User: The target is an OsmC family protein from Bacteroidota, and the binder is a 63-residue minibinder.

Target: MTSKTYPVTVTIGQNGFTSEIKAGNHNLKADEPTAVGGNDLGPSPYDLLLSSLGACTAMTLKMYASRKGWDLKEVVVELSHSKDYYKDCMDCEETGTKVDLIERQIHIKGDLDEKQLERMMKIADKCPVHKTLTSETIIKTTLAE

Starting binder: GSYERNEYVSFFLRMWLQRYQGLSEEEKLAELKKMLPDFLDIFGDEFENEEELEAALIEIIRQ

The predicted pose of the binder on its target:
Amino acid sequence: MTSKTYPVTVTIGQNGFTSEIKAGNHNLKADEPTAVGGNDLGPSPYDLLLSSLGACTAMTLKMYASRKGWDLKEVVVELSHSKDYYKDCMDCEETGTKVDLIERQIHIKGDLDEKQLERMMKIADKCPVHKTLTSETIIKTTLAE
Amino acid sequence: GSYERNEYVSFFLRMWLQRYQGLSEEEKLAELKKMLPDFLDIFGDEFENEEELEAALIEIIRQ
């Protein structure tokens, strides 16, 4: 069994919607809130999506500030997802429909001045997960066996 | 004396490399070179020119 490796495996059985996730050598759970029929034993799929962007953002900001020798003590990234109607966005007119909107609010603790914080906001866009989410993505589905 | 990079630079480049898993070494280099303007903006004080950054990319890819 050597031709293709899958770094993430998600398994769900016959009971409930709690899913077991193996990502590399790490074990996580996913679920849904009880209000929609889950057991609330782990983050929802969209929580996991937002978490990947949040982690990538925080790691990128820490790398940059640390390399610059800036006094970065903590980064907190708050994220949400929604569908948003056709707005003042000129590109959105071409689709004529709602688009996925991810909002990211960044809190920085440390002795950084206004220019350093402005630079940090520009660097936040430079993580590879951000690039993937803002690029076209193809999902290829196959049945094993 | 050495050409060793700051450990955070190496971490960042390896983090980007994960985006291109499954590509050949040559393909990984081609894709990462599209990011050179951003990488030079981020690491302008670490690398004197594009050739130096490209050499670092090749080194990281082959690890």

What is the site like?

Expert: It is mostly helical, with nonpolar Met63 and Pro128 and basic Arg67, Lys68, Arg119 and Lys126. All structures and outcomes here are computed, not measured.

User: Each candidate modifies the reference, the best design so far. Edited residues are the binder's, their partners the target's. What about Asp38 to Ser and Asp45 to Leu?

Expert: Asp38 forms a salt bridge with Lys126, and Asp45 with Arg67 and Lys68. The modelled interface deteriorates sharply. No reliable pose emerges, plausibly because both negative charges disappear.

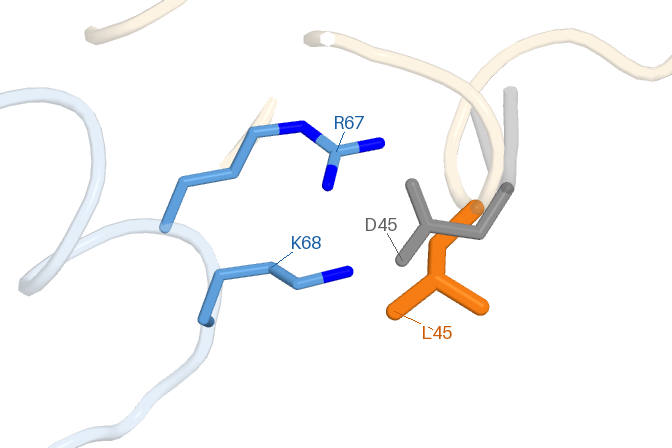
Asp45 to Leu beside Arg67 and Lys68, with the old side chain gray, the new orange and target residues blue. Dashes in these pictures mark polar contacts in a single prediction; the description keeps to bonds found in a majority of the models.

User: Phe43 to Trp and Glu46 to Tyr?

Expert: Phe43 rests against Arg67, which Glu46 bridges. The pair is predicted to be tolerated, leaving the reference unchanged. Both rings touch Arg67 and Trp43 adds Tyr64, perhaps offsetting the lost bridge.

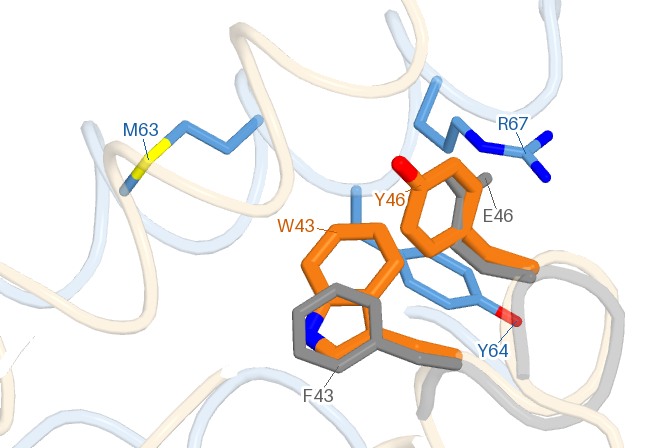
Phe43 to Trp and Glu46 to Tyr near target Met63, Tyr64 and Arg67.

User: Ile42 to Val and Glu46 to Asp?

Expert: Ile42 contacts Tyr64, Ile123 and Lys126, and its backbone bonds to Arg67, Glu46's partner. This candidate outperforms in silico and becomes the reference. Val42 keeps the packing, while Asp46 bridges both Arg67 and Lys68, so shorter side chains may fit better.

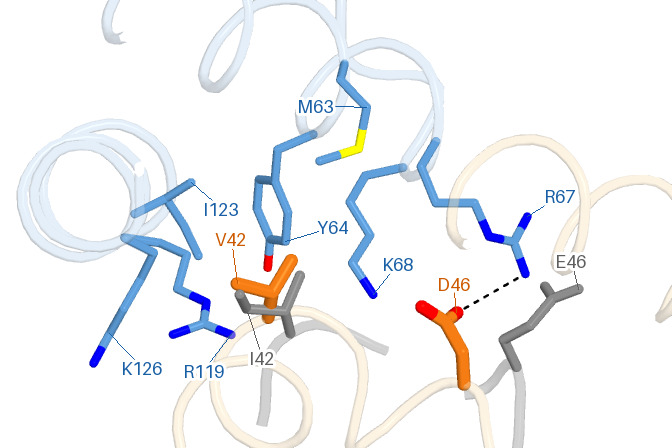
Ile42 to Val and Glu46 to Asp near target Tyr64, Arg67, Lys68 and Ile123.

User: Arg5 to Asp and Tyr20 to Phe?

Expert: Arg5 touches Arg67; Tyr20 has no lasting partner. The edits are predicted to be very damaging. The binder's placement becomes uncertain, which the contacts do not explain.

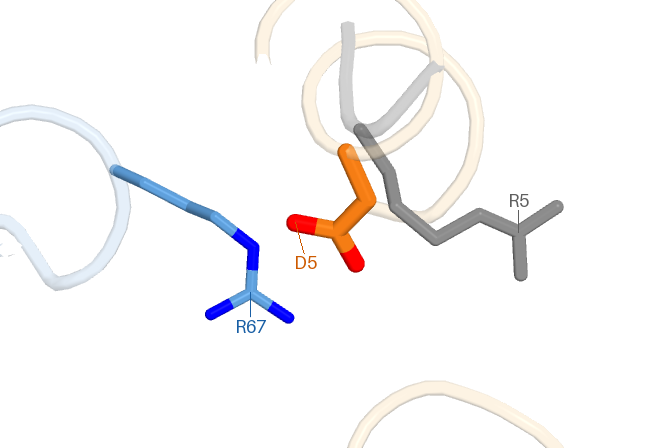
Arg5 to Asp beside target Arg67.

User: Tyr8 to Gln and Asp41 to Asn?

Expert: Tyr8 lies against Met63, Ser66 and Arg67; Asp41 bridges Lys126 and bonds to Arg119 through its backbone. The candidate underperforms badly in silico, without a dependable pose. Losing a ring and a charge may undermine both helices' grip.

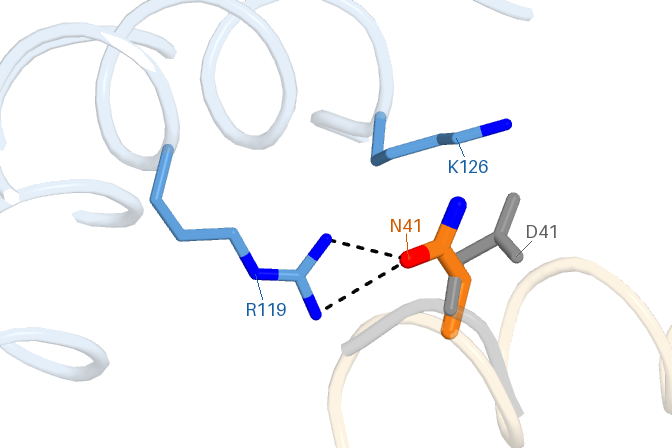
Asp41 to Asn near target Arg119 and Lys126.

User: Arg5 to Glu and Gly44 to Glu?

Expert: Arg5 touches Arg67, and Gly44 nothing consistently. The modelled interface improves, and both edits carry forward. Glu5 has no steady partner, Glu44 grazes Arg119, and binder Phe11 gains Met59. Extra negative charge probably suits this basic site.

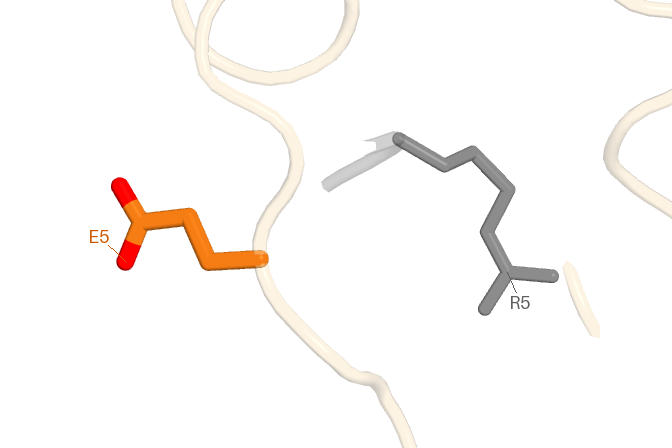
Arg5 to Glu, with the old binder overlaid on the new pose and no target residue close enough to draw.

User: Asn6 to Leu, Phe12 to Arg, Asp41 to Glu and Glu44 to Gln?

Expert: Asn6 touches Arg67; Phe12 meets Thr60, Met63 and Lys126; Asp41 bridges Arg119, which Glu44 grazes. Predicted damage is severe, with no trustworthy pose. Arginine may be unwelcome on a partly nonpolar patch beside a lysine.

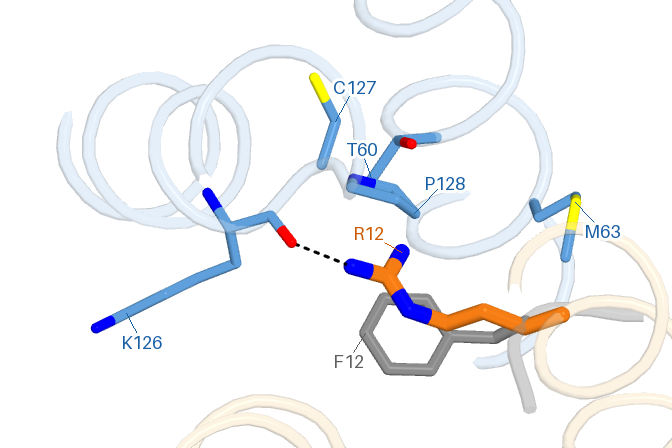
Phe12 to Arg near target Thr60, Met63 and Lys126.

User: Phe12 to His, Met15 to Phe, Met35 to Glu and Phe43 to Tyr?

Expert: Both phenylalanines contact Met63, Met15 meets Pro128, and Met35 brushes Lys131. The modelled interface deteriorates greatly. No clear placement remains, possibly because nonpolar packing is disturbed in several places.

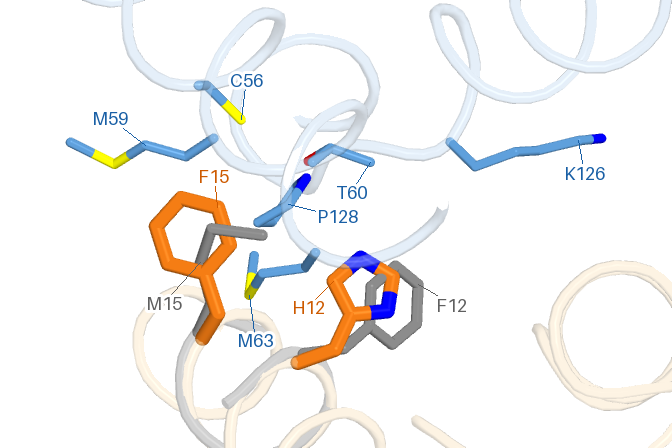
Met15 to Phe and Phe12 to His near target Met63, Lys126 and Pro128.

User: Asn6 to Asp, Tyr8 to Ala, Glu44 to Lys and Asp45 to Glu?

Expert: Asn6 touches Arg67, Tyr8 covers Met63, Ser66 and Arg67, Glu44 grazes Arg119, and Asp45 bridges Lys68. In silico, this underperforms heavily. Glu45 keeps its bridge, but Ala8 loses Ser66 and binder Trp16 packs less fully. The missing ring and reversed charge may both contribute.

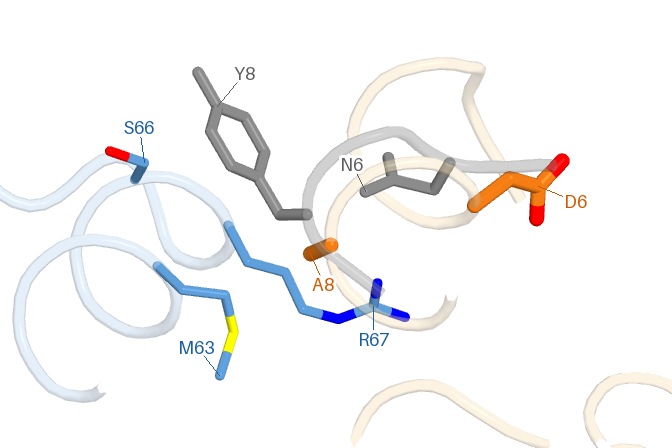
Tyr8 to Ala and Asn6 to Asp near target Met63, Ser66 and Arg67.

User: Asn6 to Asp with Tyr8 to Met?

Expert: Both original residues touch Arg67, and Tyr8 also Met63 and Ser66. The pair is predicted to be strongly damaging. Yet Met8 keeps those partners and Asp6 bridges Arg67, so the contacts offer no explanation.

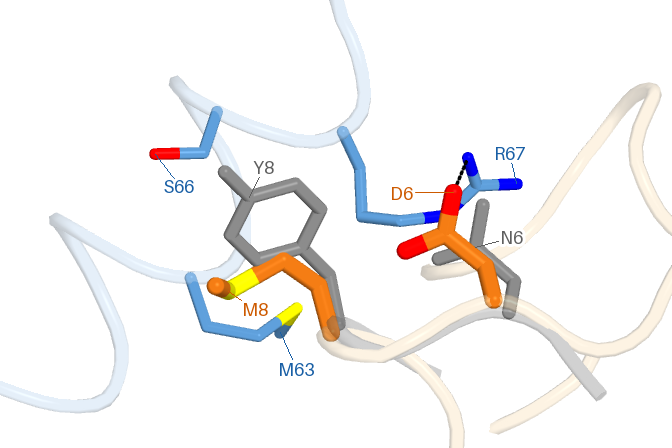
Tyr8 to Met and Asn6 to Asp near target Met63, Ser66 and Arg67.

User: Phe43 to Leu and Asp46 to Ile?

Expert: Phe43 contacts Met63, and Asp46 bridges Arg67. The modelled interface deteriorates. Leu43 only skims Arg67, and Ile46 leans on it without pairing charges, a likely cost.

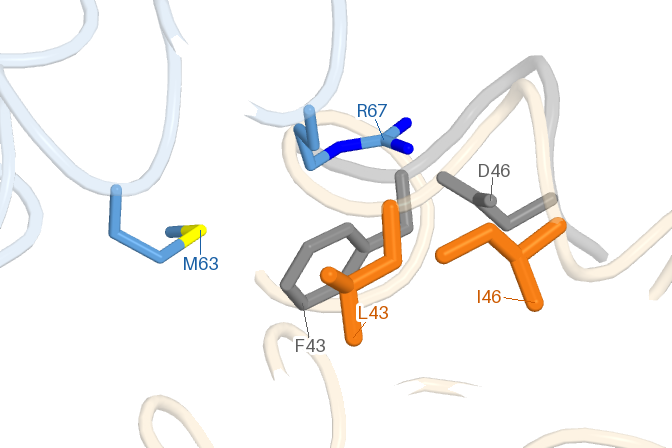
Asp46 to Ile and Phe43 to Leu near target Met63 and Arg67.

User: Phe11 to Trp and Phe43 to Tyr?

Expert: Both touch Met63, and Phe11 also Met59. The candidate underperforms by far in silico, with no settled pose. Larger, more polar rings may fit these methionines poorly.

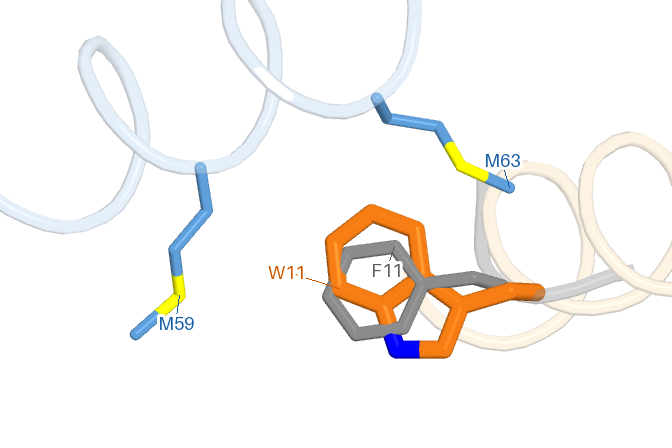
Phe11 to Trp beside target Met59 and Met63.

User: Tyr8 to Phe and Val42 to Ile?

Expert: Tyr8 covers Met63, Ser66 and Arg67; Val42 meets Tyr64, Ile123 and Lys126. The modelled interface deteriorates steeply. Ile42 keeps those partners, Phe8 trades Ser66 for Tyr64, and binder Phe12 and Phe43 leave Met63, suggesting shifted packing.

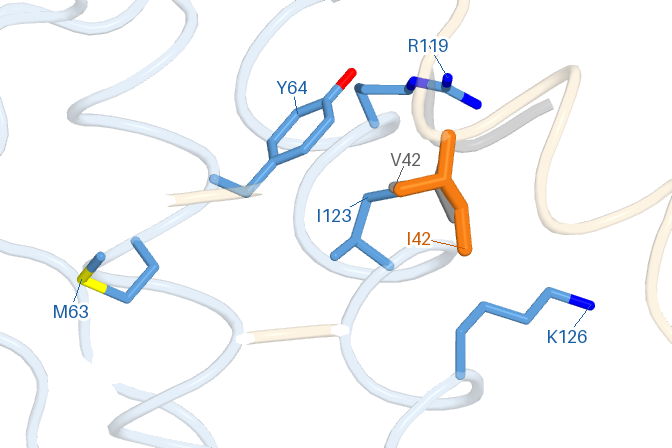
Val42 to Ile near target Tyr64, Ile123 and Lys126.

User: Met15 to Gln and Asp41 to Glu?

Expert: Met15 rests on Pro128, and Asp41 bridges Arg119. This is predicted to be damaging. Both contacts survive and Glu41 adds Lys126, but polar glutamine may suit proline's nonpolar ring less well.

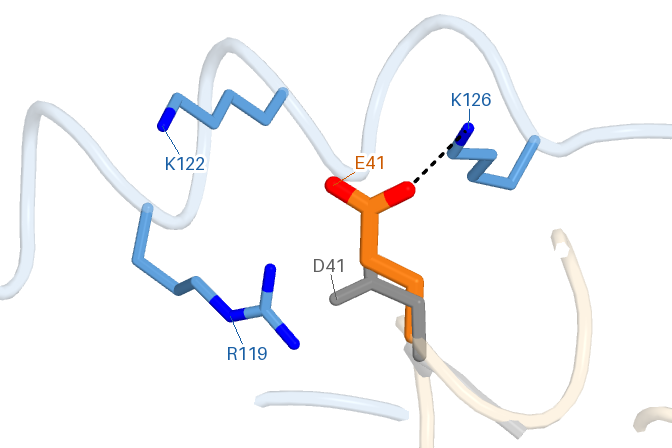
Asp41 to Glu near target Arg119, Lys122 and Lys126.

User: Phe11 to His, Phe12 to Leu, Asp41 to Glu and Glu44 to Lys?

Expert: The rings share Met63; Asp41 bridges Arg119, which Glu44 grazes. The candidate greatly underperforms in silico. Its pose is unresolved, perhaps through reduced packing and charge repulsion.

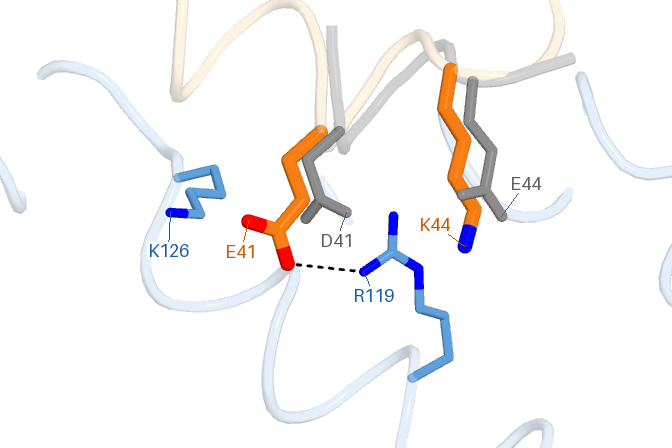
Asp41 to Glu and Glu44 to Lys near target Arg119 and Lys126.

User: Tyr8 to Arg and Glu44 to Asp?

Expert: Tyr8 covers Met63, Ser66 and Arg67, while Glu44 brushes Arg119. The prediction is heavy damage. Arg8 keeps those partners and Asp44 bridges Lys68, but a positive charge beside target Arg67 may be costly.

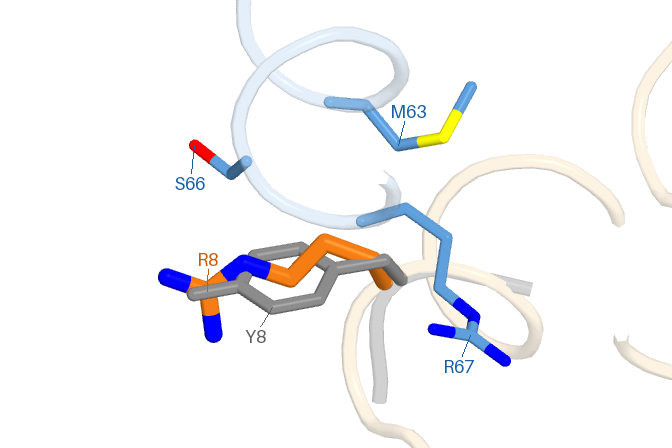
Tyr8 to Arg near target Met63, Ser66 and Arg67.

User: Phe12 to Tyr, Phe43 to Leu, Asn49 to Thr and Leu53 to Val?

Expert: Phe12 meets Thr60, Met63 and Lys126, Phe43 touches Met63, and the others lack steady partners. The set is predicted to be advantageous and becomes the reference. Tyr12 keeps Met63 and hydrogen-bonds to Lys126's backbone, while the other new residues make no lasting contact. Binder Glu44 gains a hydrogen bond to Tyr64. These bonds may help, though no edit is isolated.

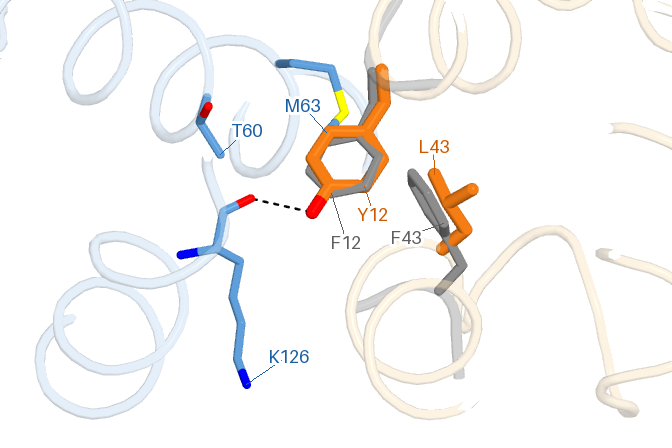
Phe12 to Tyr and Phe43 to Leu near target Thr60, Met63 and Lys126.

User: Trp16 to Tyr and Asp41 to Glu?

Expert: Trp16 bonds to Lys126's backbone and spans Lys126, Cys127, Pro128 and Lys131; Asp41 bridges Arg119. The candidate underperforms in silico. Glu41 adds Lys126, but Tyr16 retains only Pro128, suggesting it cannot match tryptophan's reach.

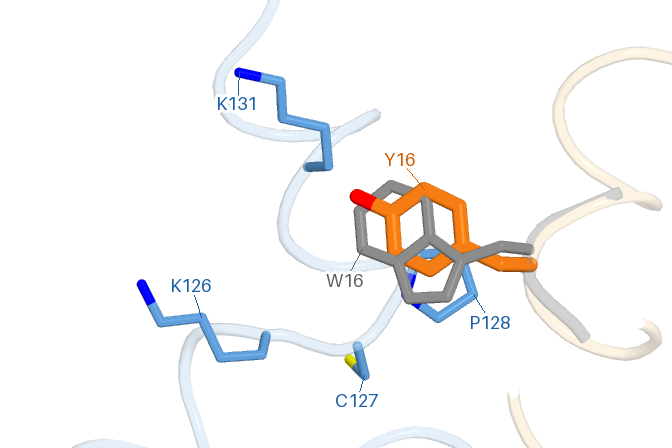
Trp16 to Tyr near target Lys126, Cys127, Pro128 and Lys131.

User: Which design is best overall?

Expert: The current reference, which far outperforms the start in silico and has a confidently modelled interface. It carries Glu5, Tyr12, Val42, Leu43, Glu44, Asp46, Thr49 and Val53.

Final binder: GSYEENEYVSFYLRMWLQRYQGLSEEEKLAELKKMLPDFLDVLEDDFETEEEVEAALIEIIRQ

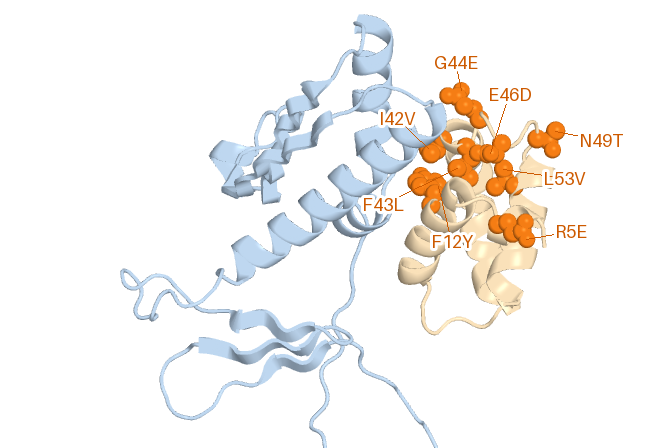
The final complex, target pale blue and binder pale orange, with side chains changed from the start as orange spheres.

User: What does this target want from a binder?

Expert: The predictions favor an aromatic face on the binder's first helix: Tyr8, Phe11 and Tyr12 around target Met63, with Tyr12 and Trp16 bonding to target Lys126's backbone. Binder Met15 and Arg19 cover target Pro128, and the arginine hydrogen-bonds to target Thr132 and Ser135.

On the second helix and following loop, they favor compact Val42 and acids at 38, 41, 44, 45 and 46, facing target Lys126, Arg119, Lys68 and Arg67.

They disfavor removing those charges, replacing binder Tyr8, Phe11, Met15 or Trp16, or putting Arg, His or Leu at 12. Every candidate with Glu41 also underperforms in silico, even with added salt bridges. Since edits always come in groups, each single-position preference remains an inference.